# Mutating a nanobody against N-acetylglutamate synthase

The nanobody covers a surface where a loop near the target's N-terminus meets a helix, the turn and strand that follow it, and part of a later helix. The target is a GNAT-family N-acetylglutamate synthase from Gammaproteobacteria.

Target sequence: MNAPRPARMADASEIARLAGELGYPVDAATMVARLEALAADPRQCVCVIDREGALGGWIAVARRLSLEGGERVEITGLVVDSTVRRGGVGRSLAAAAEAWAREQGVGLVLVRSNVQRRASHPFYEGLGYVRNKSQHVYTRHLG

Starting nanobody: QVQLVESGGGLVQPGRSLRLSCAASGYTISDYAIAWYRQAPGKQRELVASIWDDGSSYYADSVKGRFTISRDNGKNTVYLQMNSLKPEDTAVYYCNVRWSNYWGQGTQVTVSS

Computed backbone of the complex, before any changes:
Amino acid sequence: MNAPRPARMADASEIARLAGELGYPVDAATMVARLEALAADPRQCVCVIDREGALGGWIAVARRLSLEGGERVEITGLVVDSTVRRGGVGRSLAAAAEAWAREQGVGLVLVRSNVQRRASHPFYEGLGYVRNKSQHVYTRHLG
Amino acid sequence: QVQLVESGGGLVQPGRSLRLSCAASGYTISDYAIAWYRQAPGKQRELVASIWDDGSSYYADSVKGRFTISRDNGKNTVYLQMNSLKPEDTAVYYCNVRWSNYWGQGTQVTVSS
Repeated sequence: MNAPRPARMADASEIARLAGELGYPVDAATMVARLEALAADPRQCVCVIDREGALGGWIAVARRLSLEGGERVEITGLVVDSTVRRGGVGRSLAAAAEAWAREQGVGLVLVRSNVQRRASHPFYEGLGYVRNKSQHVYTRHLG
Repeated sequence: QVQLVESGGGLVQPGRSLRLSCAASGYTISDYAIAWYRQAPGKQRELVASIWDDGSSYYADSVKGRFTISRDNGKNTVYLQMNSLKPEDTAVYYCNVRWSNYWGQGTQVTVSS
């Protein structure tokens, strides 16, 4: 299995493909724009794993500050190609995120996992993450 | 093994120029983004400029118009041209493969009269 590497702009279409397979449709041009925005923010990091001429997965992380909790690193997205899920790709990407958090001087990594994705709990628990809470997401579109 | 080596730092008067170099080995710089960061004593390290695999570049507001990032793929080297230097630019400058833990050792830039 290849080691994680930093994402580059040339990865945009494969990052978009994997997001779409997970149910988040996005075209490559939109993904380029998103990567450019993340590139401008020093608190962001995107890593990928190569597999057989494509990407086996990607992880996006952000250093966040909250008034009540201080600094933490949040996994904002972790996508593994379904055809390679048993190859340790997700574990390897999570380890890269944790290494980046340590380099940032941040000792807490968190992830918000959709409760409907039942496979996520055994995955994160197997990595040593502890389930903290469940919460609802409320949205309002502003006109 | 990936190695990044900075050079070109020094002591200069305000208003003068310096050109920093970041030579890479074990890594093809045109495939990824290379960034310059700087850290003044007692301050957090800040992103100064980056150049990406598609040729796009980013600059911090404090250096826009004065600094230019470029690369020479034949020499596997990234440059930071720093013009109109100010005392506020005094720092150790580091090159880094953006979104990685690969860092150079740094080169000191001191701007003082």

Every structure here, and every gain, loss or tie, is computed rather than measured. Each step mutates the parent, meaning the best design so far. Numbering is sequential along each chain and follows no antibody scheme.

## Step 1: arginine 98 to lysine

Q: Arg98, in the binder's CDR3 loop, hydrogen-bonds to the backbone of target Ala39 and Asp41. Is the lysine variant an improvement over the parent?

A: No, it is a predicted setback. Lys98 only grazes target Pro6 and Ala39, suggesting that positive charge alone is not enough.

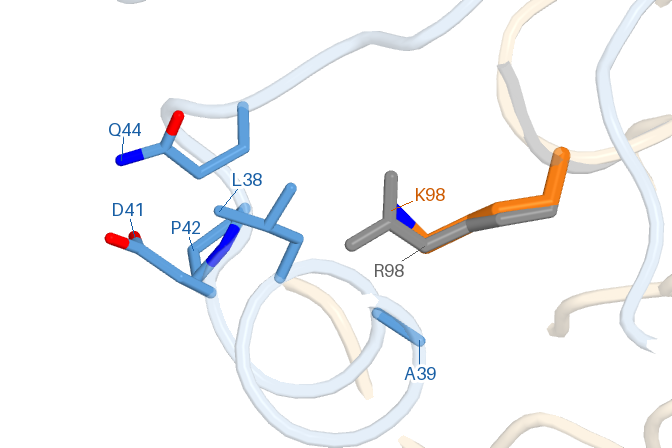
Arginine 98 (gray) to lysine (orange), with target residues including Ala39 and Asp41 in blue. Here and below, any dashes link polar atoms that lie close in one sampled model; some don't hold up in repeat predictions, and the text doesn't count them.

## Step 2: tyrosine 58 to glycine

Q: In CDR2, Tyr58 rests against target Ala40. What happens to binding with glycine?

A: Predicted binding gets much weaker, with no reliable placement on the target. Glycine's flexibility may unsettle this part of the nanobody.

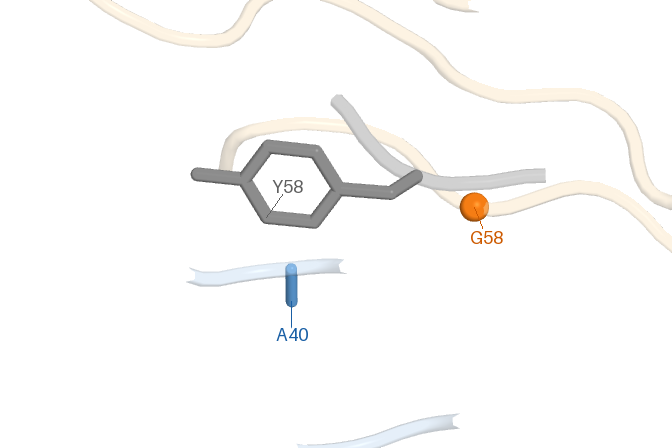
Tyrosine 58 to glycine, beside target Ala40.

## Step 3: tryptophan 99 to serine, serine 100 to leucine, asparagine 101 to histidine

Q: In CDR3, Trp99 nestles among target Ala7, Leu35, Leu38, Ala39, Cys45 and Val46, while Ser100 touches target Pro6 and Asn101 target Glu103. Do these three mutations make a stronger or weaker binder?

A: Far weaker in the prediction, with no dependable binding arrangement. Emptying the hydrophobic pocket is a plausible cause, though the mutations' effects cannot be separated.

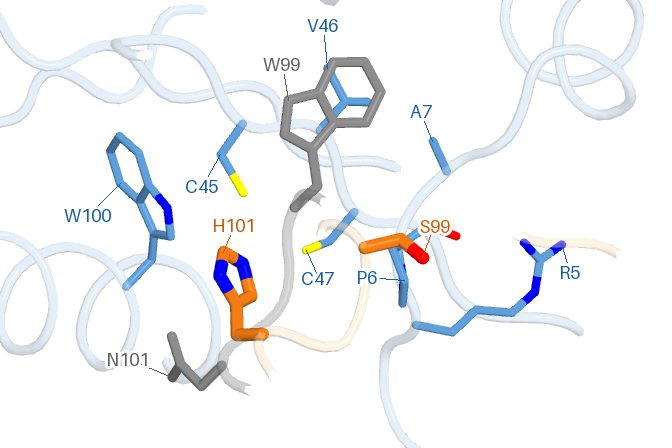
Tryptophan 99 to serine and asparagine 101 to histidine, overlaid on the parent's pose near target Ala7, Val46 and Trp100.

## Step 4: serine 100 to alanine

Q: Binder Ser100 lies against target Pro6. What is the binding consequence of alanine?

A: Decline, as modelled. Ala100 hardly reaches the proline, so the serine hydroxyl may help maintain the local fit.

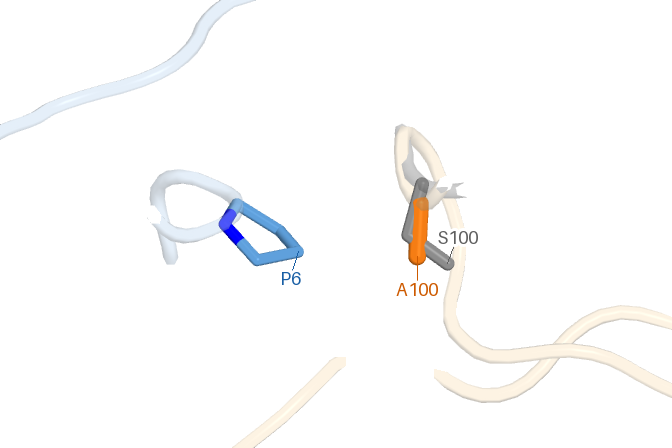
Serine 100 to alanine, beside target Pro6.

## Step 5: aspartate 54 to leucine

Q: In CDR2, Asp54 touches target Met9 and sits near target Glu36, another negative charge. Does leucine leave binding intact?

A: No, it impairs predicted binding. Leu54 still touches Met9, but binder Trp103 stops packing against target Glu103. Leucine's bulk may cost more than relieving the repulsion gains.

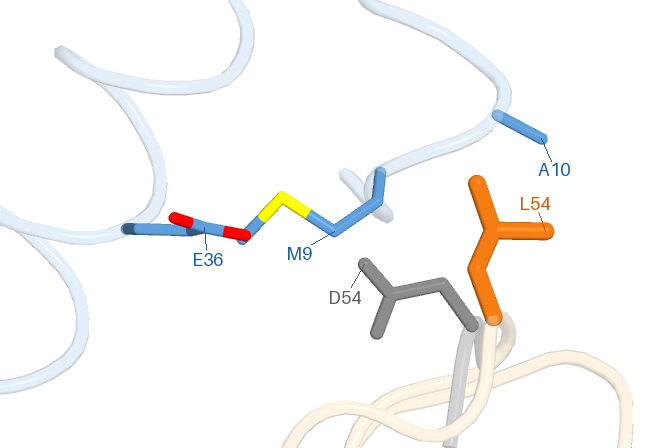
Aspartate 54 to leucine, with target Met9, Ala10 and Glu36.

## Step 6: alanine 33 to isoleucine, tyrosine 58 to isoleucine, tryptophan 99 to phenylalanine

Q: In the binder, CDR1's Ala33 makes no lasting contact, Tyr58 touches target Ala40, and Trp99 fills the pocket and hydrogen-bonds to target Gln44's backbone. Is this variant an improvement?

A: Yes, a predicted improvement, and it becomes the parent. Ile33 reaches target Arg8, Ile58 has no steady partner, and Phe99 keeps the pocket contacts while adding packing against target Pro6 and Gln44.

Binder Tyr27, Tyr37 and Leu47 gain contacts, Arg45 loses its salt bridge to target Glu103, and Asp54 loses its packing on target Met9 and its closeness to Glu36. The interface seems to resettle, and no single mutation can take the credit.

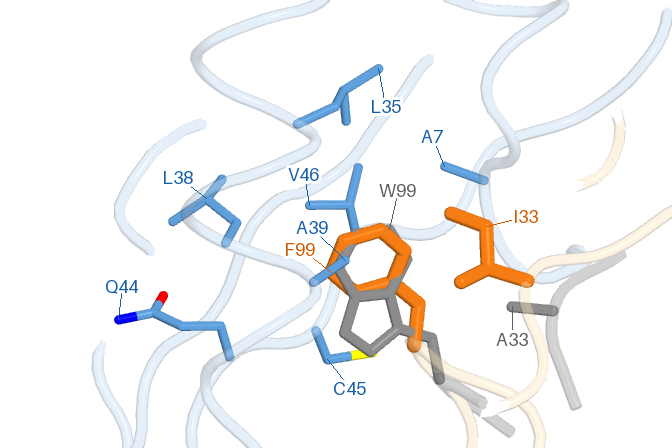
Tryptophan 99 to phenylalanine and alanine 33 to isoleucine, with target Leu35, Leu38 and Val46.

## Step 7: phenylalanine 99 to leucine

Q: Binder Phe99 sits against target Leu35, Leu38 and Val46. What happens to binding if we go with leucine?

A: It is predicted to weaken sharply, and no convincing complex emerges. Hydrophobicity alone seems insufficient without a broad, flat ring.

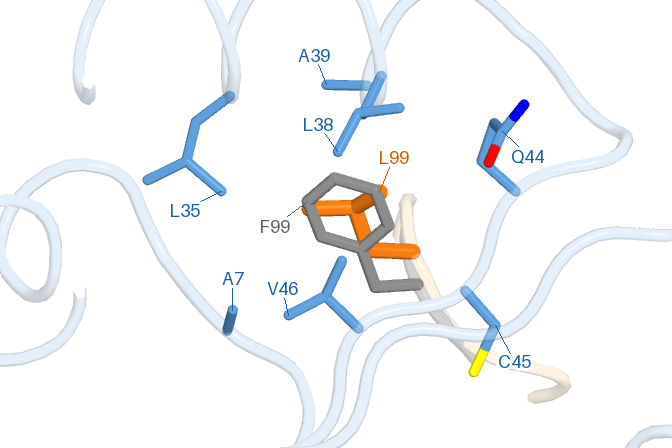
Phenylalanine 99 to leucine, with target Leu35, Leu38 and Val46.

## Step 8: phenylalanine 99 to tyrosine

Q: Binder Phe99 also touches target Ala7 and Ala39. Would tyrosine make a stronger or weaker binder?

A: Much weaker, as computed, and its placement is uncertain. The added hydroxyl probably lacks room or a hydrogen-bond partner in this largely nonpolar pocket.

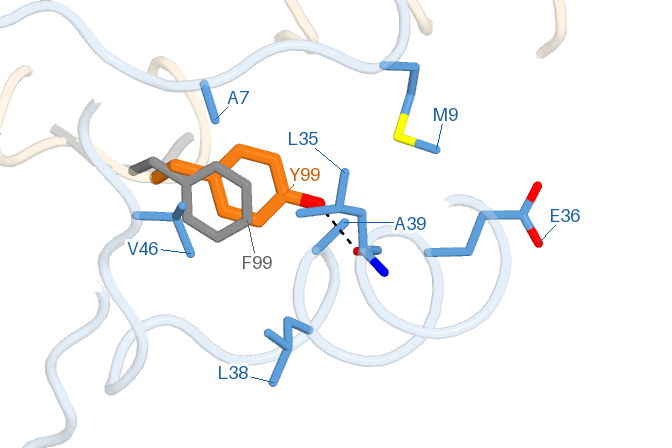
Phenylalanine 99 to tyrosine, with target Ala7, Leu35 and Ala39.

## Step 9: phenylalanine 99 to valine

Q: Binder Phe99 reaches from target Pro6 to Leu35. Which word describes valine's effect on binding?

A: Decline, predicted to be steep. No trustworthy pose results, and valine is probably too short to fill the pocket.

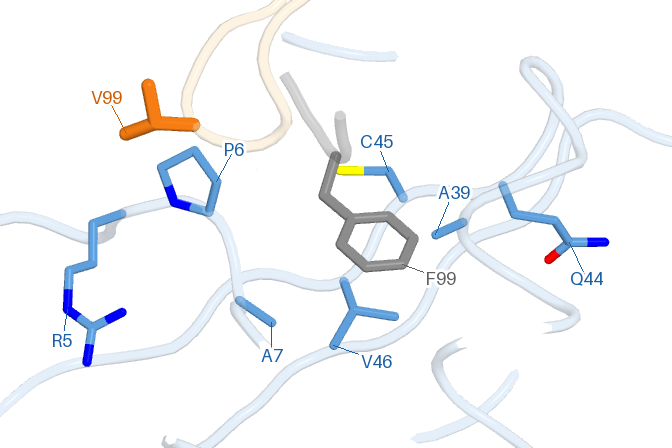
Phenylalanine 99 to valine, overlaid on the parent's pose near target Pro6, Ala7 and Val46.

## Step 10: isoleucine 33 to glutamine

Q: Binder Ile33 leans on target Arg8. Does glutamine leave binding intact?

A: No, it severely impairs modelled binding. Gln33 merely brushes target Ala39. Binder Asp31 gains a salt bridge to target Arg8, but binder Trp52 and Asp53 lose contacts, including a hydrogen bond to target Met9's backbone. A longer, polar side chain may disturb neighbouring CDR2.

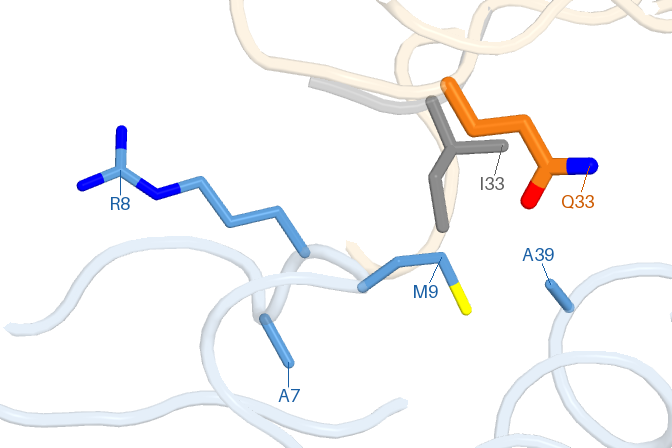
Isoleucine 33 to glutamine, with target Arg8, Met9 and Ala39.

## Step 11: aspartate 53 to threonine, arginine 98 to asparagine, phenylalanine 99 to tryptophan

Q: Binder Asp53 hydrogen-bonds to the target backbone at Met9 and Ala10, Arg98 does so at Ala39, Asp41 and Gln44, and Phe99 occupies the pocket. Does this variant improve on the parent?

A: No, it is a large predicted setback, without a well-defined pose. The starting design accommodates tryptophan, so the other mutations or the combination may be responsible.

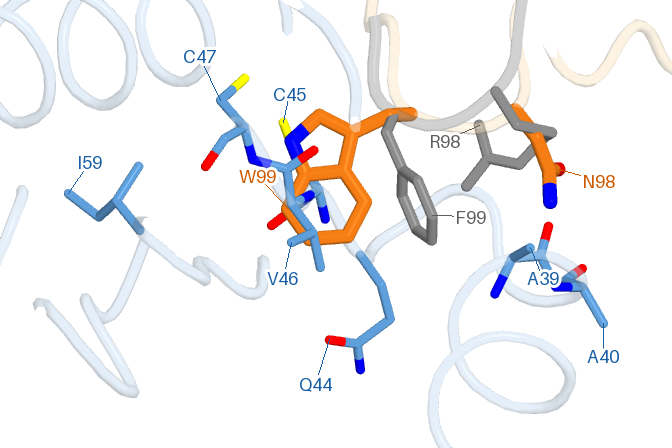
Phenylalanine 99 to tryptophan and arginine 98 to asparagine, overlaid on the parent's pose near target Ala39, Gln44 and Val46.

## Step 12: arginine 98 to isoleucine

Q: Besides making its hydrogen bonds, binder Arg98 presses against target Ala39. What happens to binding with isoleucine?

A: It is expected to get far weaker, and the nanobody finds no clear position. A branched, nonpolar side chain may fit poorly against the polar backbone of this target turn.

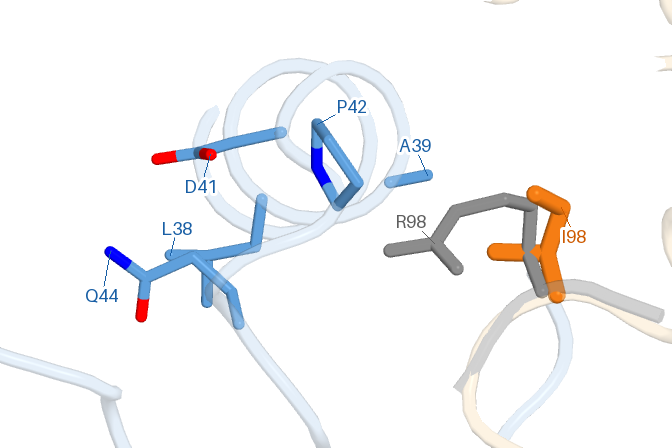
Arginine 98 to isoleucine, with target Ala39, Asp41 and Gln44.

## Step 13: tyrosine 27 to leucine

Q: In CDR1, Tyr27 contacts target Pro6. Would you call the leucine variant a stronger or weaker binder?

A: Stronger, by prediction, and it becomes the parent. Leu27 has no persistent target contact, so the contacts do not explain the gain.

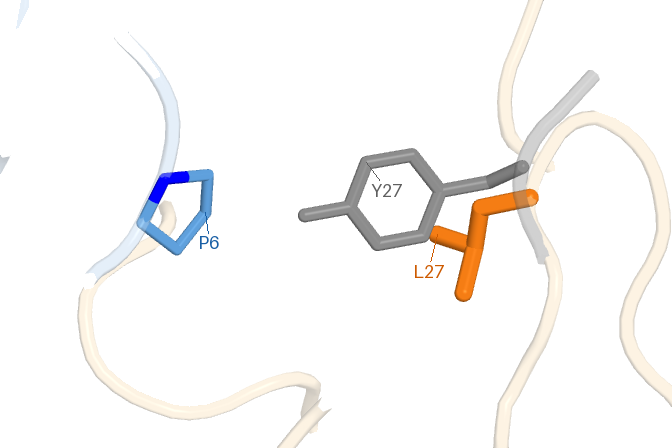
Tyrosine 27 to leucine, beside target Pro6.

## Step 14: aspartate 54 to threonine

Q: In this parent, Asp54 only skims target Met9. What is threonine's consequence for binding?

A: Improvement, predicted to be large, and the mutation is carried forward. Thr54 fits against target Met9 and Ala10, while binder Trp52 gains target Val32. A compact, uncharged side chain probably suits this spot, although leucine's result comes from a different parent.

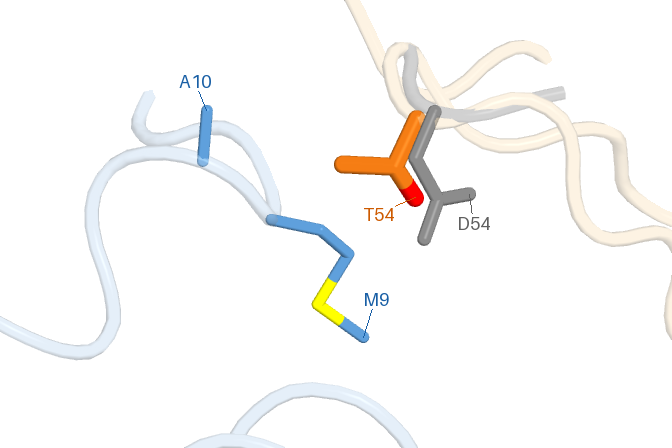
Aspartate 54 to threonine, with target Met9 and Ala10.

## Step 15: arginine 98 to serine

Q: Binder Arg98 still hydrogen-bonds to the backbone of target Ala39, Asp41 and Gln44. Does serine leave binding intact?

A: Yes, predicted binding is essentially untouched, and the parent keeps arginine. Ser98 touches Ala39 without those bonds, while binder Ile33 loses target Ala39 and Phe99 loses target Gln44. The bonds appear dispensable in this parent, and small, polar serine may fit more easily than lysine or isoleucine does in earlier ones.

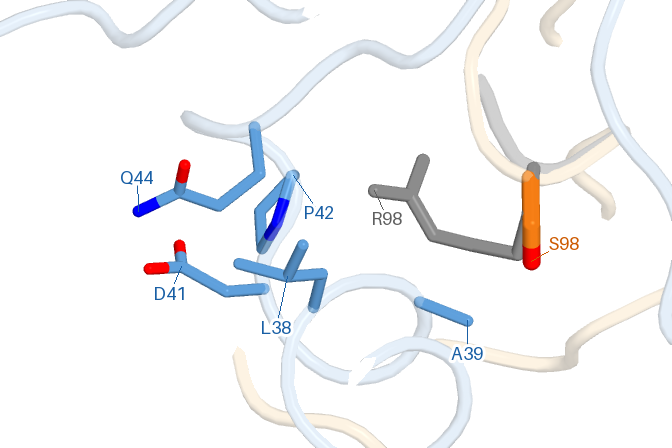
Arginine 98 to serine, with target Ala39, Asp41 and Gln44.

## Step 16: asparagine 101 to threonine

Q: Binder Asn101 hydrogen-bonds to target Trp100 and Gln104 and touches target Glu103. Is threonine an improvement?

A: No, it is computed to be on par, so asparagine stays. Thr101 loses the bonds but still rests on target Trp100 and Glu103. New contacts may compensate: binder Ser100 meets target Pro6, and binder Trp103 hydrogen-bonds to target Glu103.

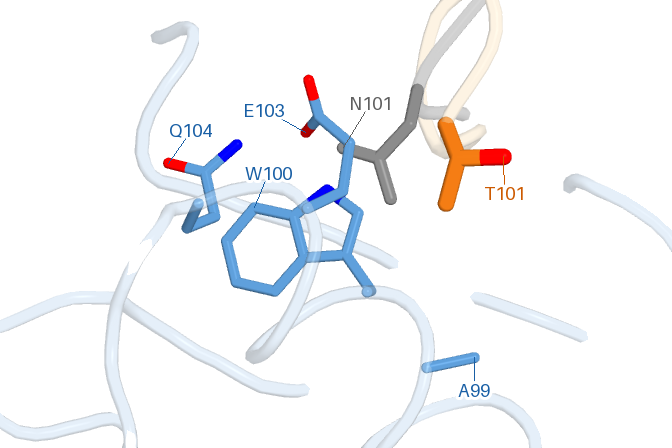
Asparagine 101 to threonine, with target Trp100, Glu103 and Gln104.

## Step 17: aspartate 53 to glutamine, valine 97 to arginine, phenylalanine 99 to threonine

Q: In the binder, Asp53 bonds to the backbone of target Met9 and Ala10, Val97 grazes target Pro6, and Phe99 fills the pocket. What happens to binding with all three mutations?

A: Predicted binding drops steeply, leaving no credible pose. Losing the ring is a likely contributor, given steps 7 and 9, but this variant does not isolate it.

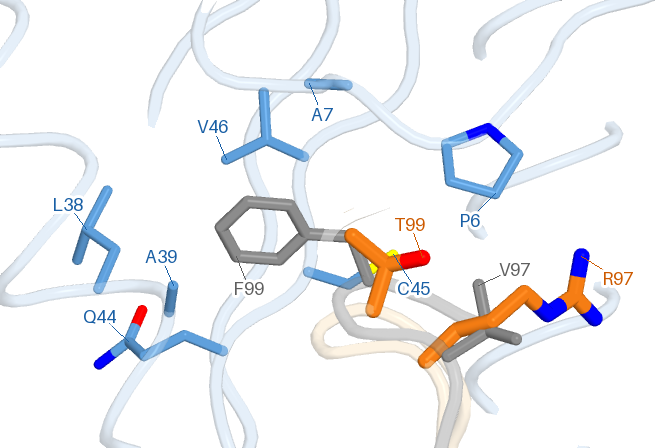
Phenylalanine 99 to threonine and valine 97 to arginine, overlaid on the parent's pose near target Pro6, Leu38 and Val46.

## The final design and what this target wants

The best design comes from step 14 and carries Leu27, Ile33, Thr54, Ile58 and Phe99. It is predicted to bind far better than the start, with a confidently modelled interface.

Final nanobody: QVQLVESGGGLVQPGRSLRLSCAASGLTISDYIIAWYRQAPGKQRELVASIWDTGSSIYADSVKGRFTISRDNGKNTVYLQMNSLKPEDTAVYYCNVRFSNYWGQGTQVTVSS

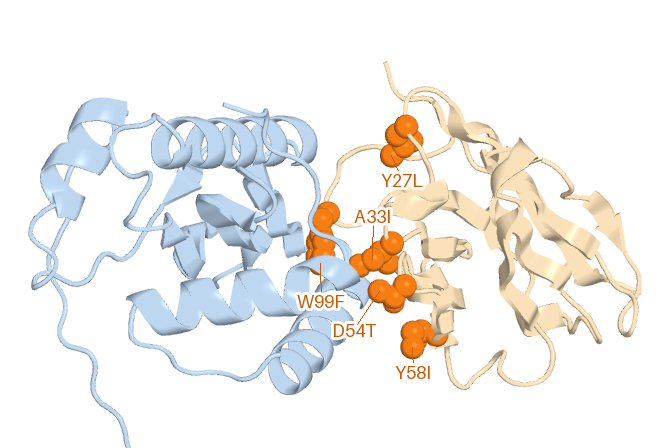
The final complex, with the target pale blue, the binder pale orange and side chains that differ from the start as orange spheres.

Above all, the predictions favor an aromatic anchor at binder position 99, in the pocket around target Leu35, Leu38 and Val46. Phenylalanine serves in the best design and tryptophan in the start, whereas leucine, valine and tyrosine fare badly.

Around target Arg8, Met9 and Ala10, they favor nonpolar isoleucine over glutamine at binder position 33, and compact threonine over aspartate or leucine at 54. Binder Trp52 adds packing and Asp53 adds hydrogen bonds to the target backbone, though neither is mutated alone.

Elsewhere in the binder, the predictions accept arginine or serine at 98 and asparagine or threonine at 101, and prefer leucine to tyrosine at 27. They argue against lysine or isoleucine at 98, glycine at 58 and alanine at 100.